# Designing a minibinder against ATP synthase subunit delta

The target is ATP synthase subunit delta from Bacillota.

Target sequence: MSSLIGNRYGEAFFEAGRDENCLDSLYDDVCLLRGVLGENEDFLKVMNAPSVAKEERSRLLDTIFDGNLQPLTLNYLHLLVDKSRFGALQDSLEKFIELYREYKGIICATAVTAVPMSEELTNRLRDKLAAVTGKQVELTCEVDPALISGIRLQMNGEQFDSSVRRRLENLKKSIESAVF

Starting binder sequence: DEDEDEEEEKERQKELLKEVKEDLKSAYENFKKYLKNHPGKNPKAKKIYKKIFEELAKIYKEKLKELKELLQ

The predicted pose of the binder on its target:
């Protein structure tokens, strides 16, 4: 769950990207940052440490990210340092992703299997879900060894018309009855 | 009084030195873990992570040098 401060900064960053007509490029940067920083707690510790001057934190941002992020994304990171809000970065990235998915109509689906799905099967499932819903689908795969059936499919896309919902339910039943 | 304050400061700085050594070790272990988990995938992310590691190592090594000099 995002913090209130993180939500506000994420909303502002999203609006800036929409105003500049570069949301897709910012989304690529946001996903990159989430992945890299999520695996580097030491960097976040340094960027939030009171003993590290703002000038040094700004230098780190330039040294590490200049030429690797859109200018607007890099400017956003500098803003968080300047406002002493870098601690809200991770929550703001999650809020941006939420707003981006809503704006693009992206459906989030989770496939839970007893054993890991192959990349080919994962892609085929994603493609079938996209065909049925008429929307872009982001598919997350999870493993639950206690699962009795071959696959359980969960989706976050509540506002389908009745014909799409029917086709989606039929697809879910067909997929969940499949043997892996 | 001044000797007691100086000894307390030296003990605090010894503890800080220990913490910085652990921070540097953590940065090395996290970088090795990243390379192991992402062999050759996403070269842009790998480049950024490498730069992060290099900058963190510089910061921690400089702080270790300063603390060692203070404790001489």
């Amino acid at each position: 769950m995002s913090s209130l401060i993180g939500n506000r900064y994420g909303e502002a960053f999203f609006e800036a990207g929409r105003d500049e007509n570069c949301l897709d490029s910012l989304y690529d940067d946001v996903c990159l940052l989430r992945g890299v920083l999520g695996e580097n707690e030491d960097f976040l510790k340094v960027m939030n440490a009171p003993s590290v001057a703002k000038e040094e934190r700004s230098r780190l941002l330039d040294t590490i990210f200049d030429g690797n992020l859109q200018p607007l994304t890099l400017n956003y990171l500098h803003l968080l340092v300047d406002k002493s809000r870098f601690g809200a970065l991770q929550d703001s990235l999650e809020k941006f992703i939420e707003l981006y998915r809503e704006y693009k109509g992206i459906i989030c689906a989770t496939a839970v299997t007893a054993v890991p799905m192959s990349e080919e099967l994962t892609n085929r499932l994603r493609d079938k879900l996209a065909a049925v819903t008429g929307k872009q689908v982001e598919l997350t795969c999870e493993v639950d060894p206690a699962l009795i059936s071959g696959i359980r499919l969960q989706m976050n896309g509540e506002q389908f018309d009745s014909s799409v919902r029917r086709r989606l339910e039929n697809l879910k039943k067909s997929i969940e009855s499949a043997v892996f | 009084d001044e000797d007691e304050d100086e000894e307390e400061e030296k003990e605090r700085q010894k503890e800080l030195l220990k913490e910085v050594k652990e921070d540097l070790k953590s940065a090395y272990e996290n970088f090795k873990k990243y390379l192991k988990n992402h062999p050759g995938k996403n070269p842009k992310a790998k480049k950024i992570y490498k730069k992060i590691f290099e900058e963190l190592a510089k910061i921690y090594k400089e702080k270790l040098k300063e603390l060692k000099e203070l404790l001489q």

Every structure here is a computed model of the complex, and every outcome is a prediction rather than a measurement.

## Candidate 1: Asp23 to Asn and Leu56 to Phe

Changing the binder's Asp23 to Asn and Leu56 to Phe is expected to reduce affinity relative to the starting design. Asp23, in the first helix, forms a salt bridge with target Lys45, while Leu56, in the second, rests against target Asp42, Phe43 and Val46. The variant cannot be placed reliably on the target. Either the lost charge or the added bulk could be responsible.

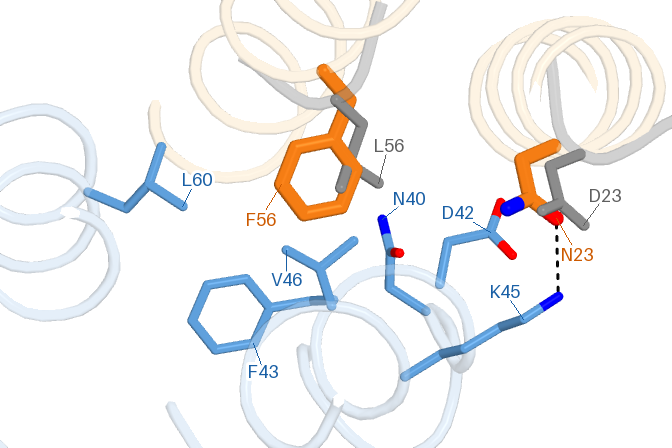
Leu56 to Phe and Asp23 to Asn near target Asp42, Phe43, Lys45 and Val46, with old side chains in gray, new ones in orange and target residues in blue. The close-ups each come from a single predicted structure, whose polar contacts are dashed; the discussion ignores those that don't recur across predictions.

## Candidate 2: Ala27 to Leu

Ala27 to Leu, in the binder's first helix, is expected to enhance affinity. Alanine only grazes target Asp42, whereas leucine packs against it, probably filling spare room. Even a charged residue offers some carbon surface to a nonpolar neighbor. This design becomes the running best.

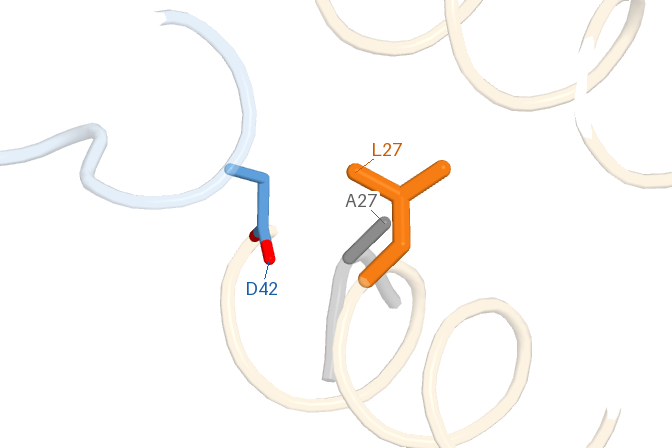
Ala27 to Leu beside target Asp42.

## Candidate 3: Lys44 to Asn and Ile59 to Thr

Affinity is expected to fall when Lys44 goes to Asn and Ile59 to Thr in the binder's second helix. Lys44 lies against target Leu32 and Asn68 and hydrogen-bonds to the latter's backbone, but the shorter asparagine keeps no stable contact. Thr59 trades packing on target Leu60 for a hydrogen bond to target Glu56. That bond apparently cannot offset the combined losses, so the pair is dropped.

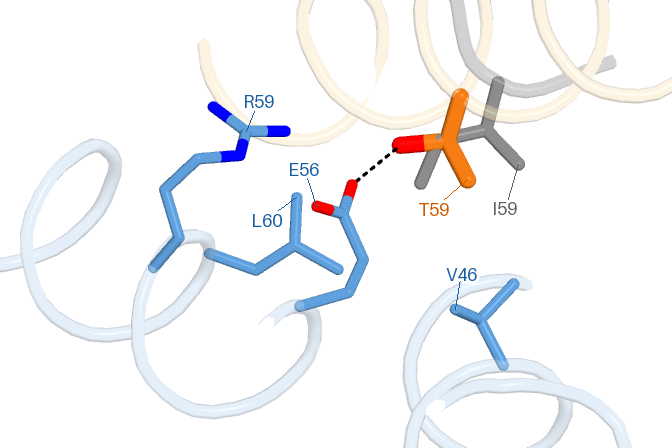
Ile59 to Thr near target Glu56 and Leu60.

## Candidate 4: Asn42 to Asp and Glu55 to Ile

Together, Asn42 to Asp and Glu55 to Ile are expected to reduce affinity sharply. Binder position 42 sits in a loop and has no lasting target contact in either form. Binder Glu55 makes a salt bridge with target Arg59 and packs on target Leu60 and Thr63. Isoleucine touches target Thr63 and Ile64 but gives up the bridge and Leu60, which may explain the decline. The running best stands.

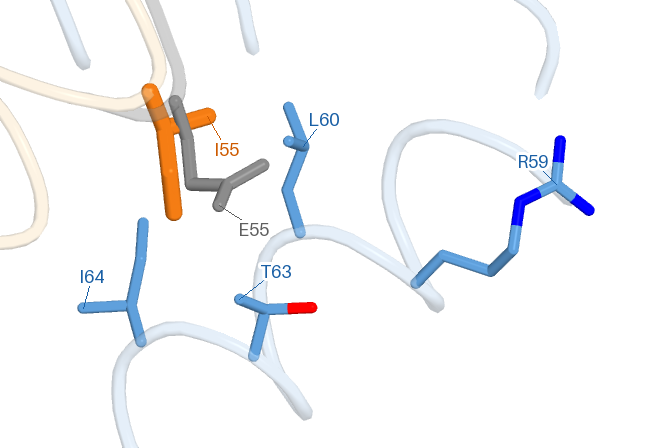
Glu55 to Ile among target Arg59, Leu60, Thr63 and Ile64.

## Candidate 5: Lys51 to Arg and Leu56 to Gln

A large reduction in affinity is expected from Lys51 to Arg with Leu56 to Gln. In the binder's second helix, Arg51 keeps lysine's packing on target Ile64 and adds a hydrogen bond to its backbone. Gln56 bonds to the backbone of target Asp42 but loses target Val46, and the salt bridge from binder Asp23 to target Lys45 disappears. A polar amide may be costly on this partly hydrophobic patch, despite the new bonds. Neither substitution is kept.

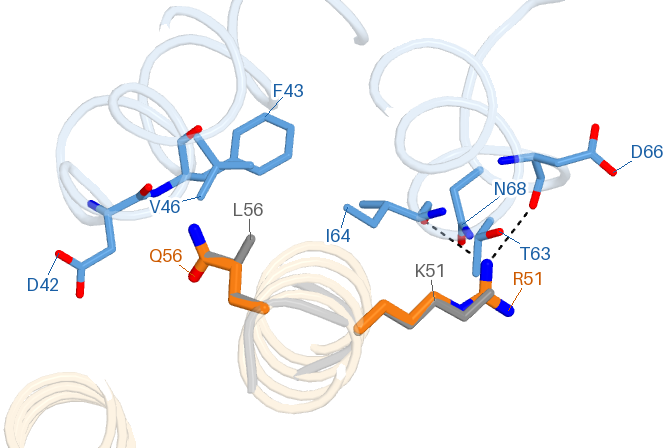
Leu56 to Gln and Lys51 to Arg with target Asp42, Phe43, Val46 and Ile64.

## Candidate 6: Lys51 to Arg and Leu56 to Lys

Pairing Lys51 to Arg with Leu56 to Lys is also expected to reduce affinity greatly, and the running best is unchanged. No dependable bound arrangement emerges. Binder Lys56 could in principle pair with target Asp42, but it would bring charge to where leucine covers target Phe43 and Val46. Arg51 is common to this candidate and the previous one, so it may share the blame.

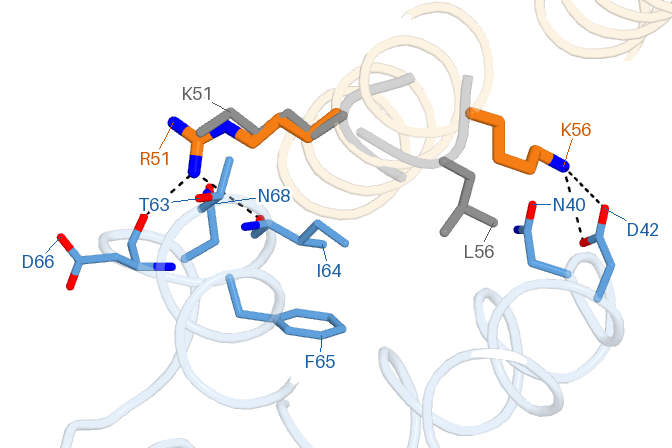
Lys51 to Arg and Leu56 to Lys near target Asn40, Asp42 and Ile64.

## Candidate 7: Ile52 to Val and Glu55 to Gln

Ile52 to Val plus Glu55 to Gln is expected to reduce affinity. Both lie in the binder's second helix. Valine preserves isoleucine's contacts with target Phe43 and Ile64, and glutamine packs on target Leu60, Thr63 and Ile64. The clearest loss is the salt bridge to target Arg59, although the smaller valine may also contribute. The pair is set aside.

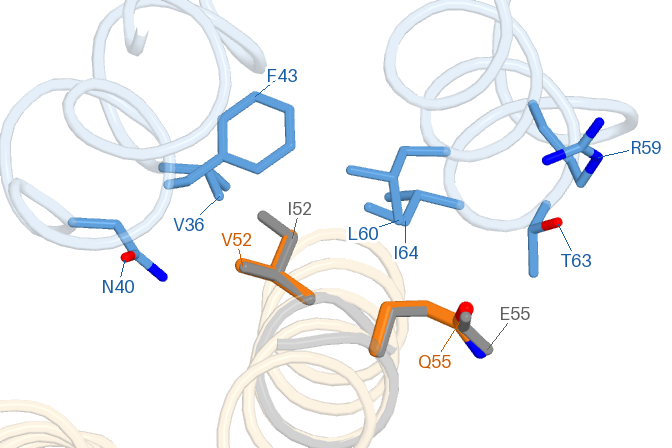
Glu55 to Gln and Ile52 to Val with target Phe43, Arg59, Leu60 and Ile64.

## Candidate 8: Tyr34 to Lys and Leu56 to Phe

With Tyr34 to Lys and Leu56 to Phe, affinity is expected to drop steeply. Tyr34, in the binder's first helix, packs on target Glu39 in the running best, but the variant has no trustworthy placement. Both candidates containing binder Phe56 behave this way, which suggests that the ring fits poorly, though it is never tested alone. The running best stays.

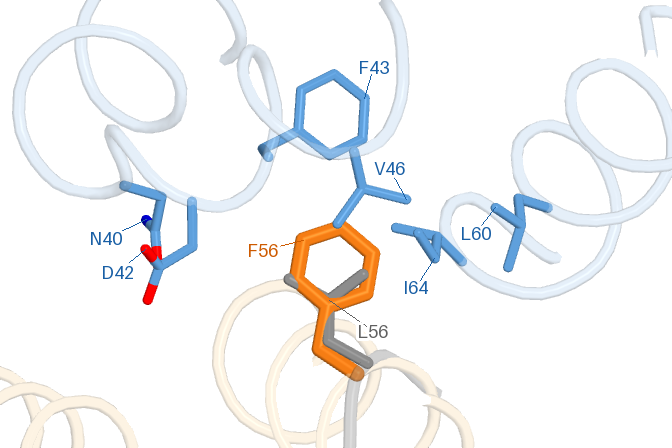
Leu56 to Phe facing target Asp42, Phe43 and Val46.

## Candidate 9: Ile52 to Tyr

On its own, Ile52 to Tyr is expected to reduce affinity severely. The binder's isoleucine sits against target Phe43 and Ile64, and with tyrosine the complex cannot be modeled with confidence. The likely reason is too little room for a large, rigid ring. Tyrosine is discarded.

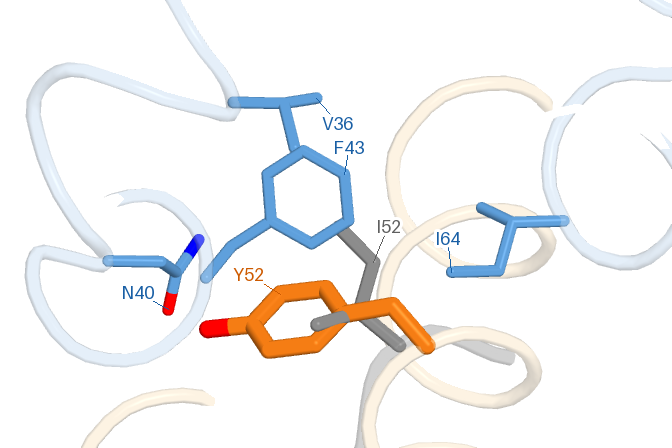
Ile52 to Tyr near target Val36, Asn40, Phe43 and Ile64.

## Candidate 10: Leu56 to Glu

Leu56 to Glu is expected to reduce affinity. The glutamate hydrogen-bonds to target Asn40 and the backbone of target Phe43, but it loses target Val46 and brings negative charge close to target Asp42. Binder Asn30 and His38 also lose their hydrogen bonds to target Asp42 and Glu39, respectively, and binder Glu55 loses its salt bridge. Repulsion and poorer hydrophobic cover plausibly unsettle the wider interface, and leucine stays.

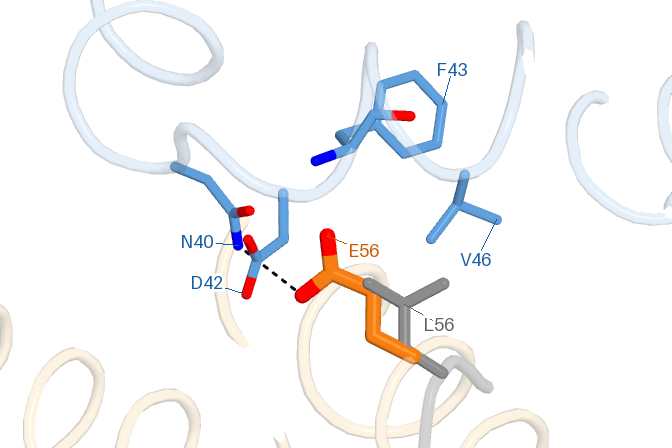
Leu56 to Glu with target Asn40, Asp42, Phe43 and Val46.

## Candidate 11: Leu56 to Ile

Leu56 to Ile is expected to leave affinity about the same. Isoleucine gives up target Asp42 but still packs on target Phe43 and Val46, suggesting that covering this nonpolar pair with a medium aliphatic side chain is what matters. The running best retains leucine.

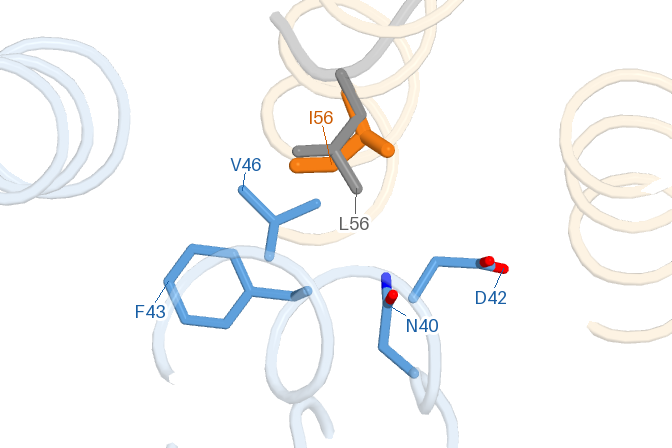
Leu56 to Ile with target Asp42, Phe43 and Val46.

## Candidate 12: Asn42 to Asp

Little change in affinity is expected from Asn42 to Asp alone, and it is not adopted. Neither side chain in this binder loop engages the target consistently. The result does point to Glu55 to Ile as the main source of the large decline in candidate 4.

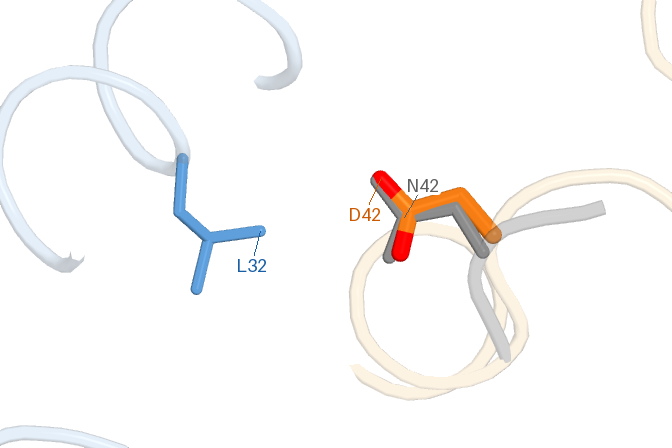
Asn42 to Asp, shown with target Leu32.

## Candidate 13: Ile52 to Ser and Lys63 to Arg

Ile52 to Ser with Lys63 to Arg is expected to enhance affinity. Serine gives up target Phe43, keeps target Ile64 and gains a hydrogen bond to target Asn40, while binder Tyr49 stops packing on target Glu39. Farther along the second helix, Arg63 just brushes target Ser51, where lysine had no stable contact. A small hydroxyl may suit the tight, partly polar site around binder position 52, but the two effects cannot be separated. Both substitutions enter the running best.

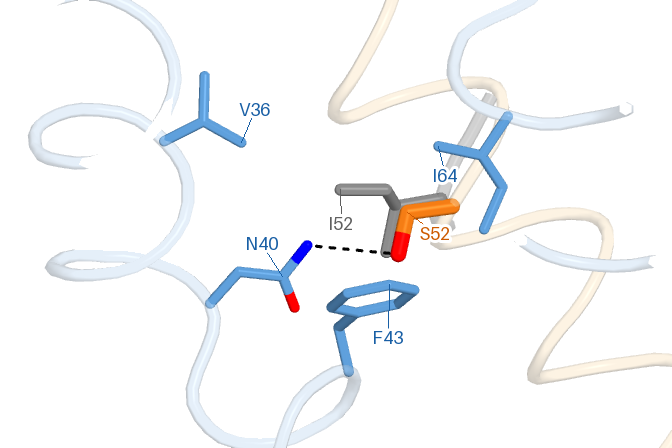
Ile52 to Ser with target Asn40, Phe43 and Ile64.

## Candidate 14: Val20 to Tyr and Ile59 to Phe

Affinity is expected to rise with Val20 to Tyr and Ile59 to Phe. Tyr20, in the binder's first helix, only skims target Ser51, while valine had no regular partner. Binder Ile59 packs on target Glu56 and Leu60, whereas phenylalanine keeps Glu56 and exchanges Leu60 for target Val46 and Val52. Binder Arg63 now forms a salt bridge with target Glu56, and binder Lys51 gains target Thr63, although binder Glu55 loses target Leu60. The ring's cover of the valines is a plausible, though not isolated, source of the gain. Both substitutions are carried forward.

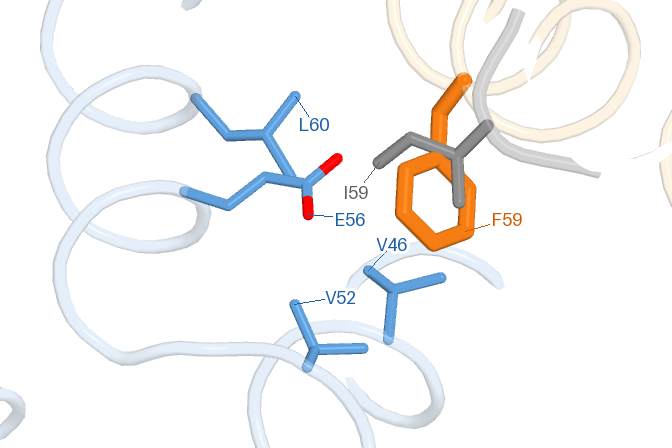
Ile59 to Phe among target Val46, Val52, Glu56 and Leu60.

## Candidate 15: Lys47 to Phe and Glu62 to Arg

Lys47 to Phe and Glu62 to Arg are together expected to leave affinity essentially unchanged. In the binder's second helix, Phe47 packs on target Asn68, which lysine hardly reaches. The previously unengaged position 62 gains a salt bridge to target Glu56, and binder Arg63 bonds to the backbone of target Ser51. The contacts do not explain why these additions bring no benefit. The running best is retained.

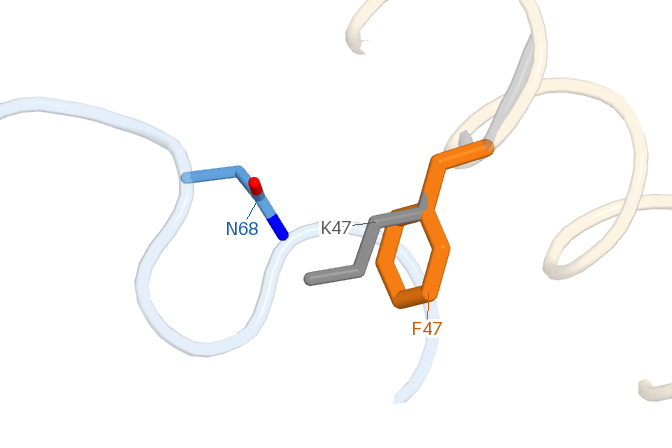
Lys47 to Phe beside target Asn68.

## Candidate 16: Ile48 to Gly and Leu56 to Ile

A major loss of affinity is expected for Ile48 to Gly with Leu56 to Ile, and neither is kept. The variant finds no convincing position on the target. Since Ile56 was tolerated in an earlier design, glycine is the likelier cause. It removes the side chain that packs on target Leu32, Phe65 and Asn68, and its flexibility may weaken the binder's second helix.

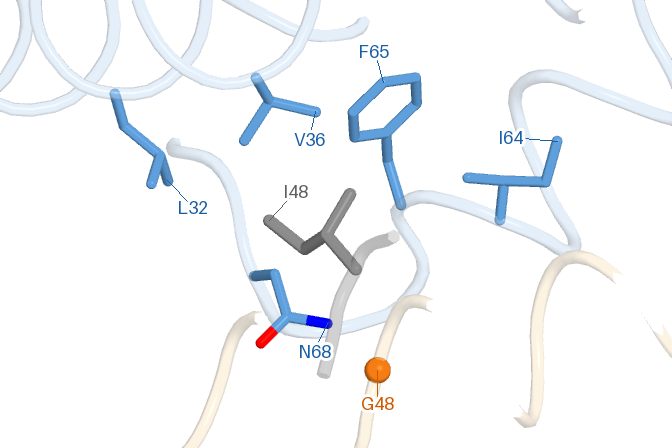
Ile48 to Gly, laid onto the earlier design's pose, near target Leu32, Phe65 and Asn68.

## Candidate 17: Phe59 to Gln

Phe59 to Gln is expected to reduce affinity substantially. Glutamine abandons target Val46, Val52 and Glu56 and packs on target Leu60 instead. Binder Glu55 regains target Leu60, but binder Tyr60 loses target Val46. This single substitution supports the inference that binder position 59 needs hydrophobic bulk, and phenylalanine stays.

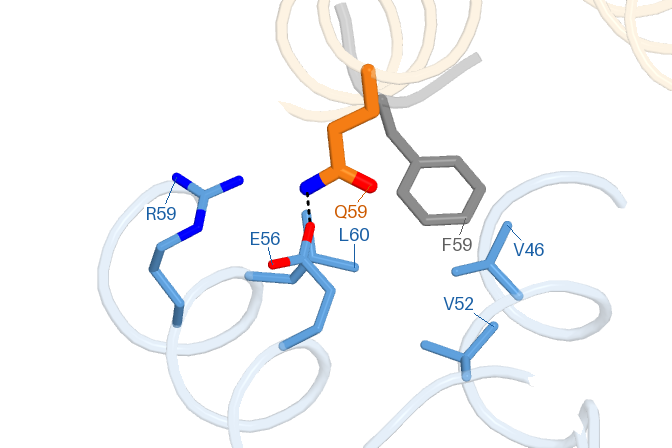
Phe59 to Gln with target Val46, Val52, Glu56 and Leu60.

## Candidate 18: Ser52 to Val and Glu55 to Asn

Ser52 to Val combined with Glu55 to Asn is expected to reduce affinity. Valine restores packing on target Phe43 but cannot hydrogen-bond to target Asn40. Asn55 touches target Thr63 and Ile64 just as glutamate does in the running best, where the bridge to target Arg59 is already absent. Binder Tyr49 gains target Val36, while binder Lys51 loses target Thr63. The lost hydrogen bond may matter, as may the lost charge, and the pair is dropped.

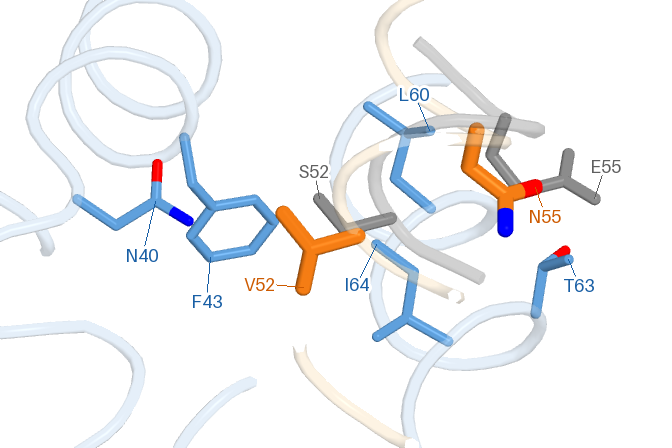
Glu55 to Asn and Ser52 to Val with target Asn40, Phe43, Thr63 and Ile64.

## The best design

Candidate 14 is the best overall, carrying Val20 to Tyr, Ala27 to Leu, Ile52 to Ser, Ile59 to Phe and Lys63 to Arg. Its interface is modeled with confidence, and it is expected to bind much more strongly than the starting design.

Final binder sequence: DEDEDEEEEKERQKELLKEYKEDLKSLYENFKKYLKNHPGKNPKAKKIYKKSFEELAKFYKERLKELKELLQ

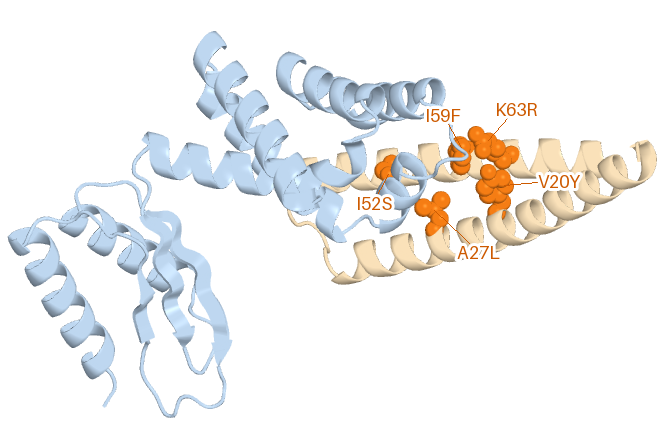
The whole final complex, with the target in pale blue, the binder in pale orange and side chains that differ from the start as orange spheres.

## What this target wants from a binder

The predictions favor a hydrophobic stripe along the binder's second helix. Ile48 covers target Leu32 and Phe65, leucine or isoleucine at 56 covers target Phe43 and Val46, and Phe59 reaches target Val46 and Val52, with Tyr60 alongside. On the binder's first helix, leucine is preferred to alanine at 27, against target Asp42.

Polar contacts surround this stripe in the best model. Binder Asp23 pairs with target Lys45, and binder Arg63 with target Glu56. Binder Asn30 bonds to target Asp42, binder Ser52 to target Asn40, and binder Lys44 and Tyr49 to the target backbone. Glutamate appears worth keeping at binder position 55, although its salt bridge does not persist.

The predictions disfavor tyrosine at binder position 52, glutamate at 56 and glutamine at 59. Paired substitutions also caution against glycine at 48, isoleucine at 55, and phenylalanine, glutamine or lysine at 56. Above all, they favor keeping the target's hydrophobic patches covered by side chains of fitting size, since candidates that trade this cover for hydrogen bonds at binder position 56 or 59 fare worse.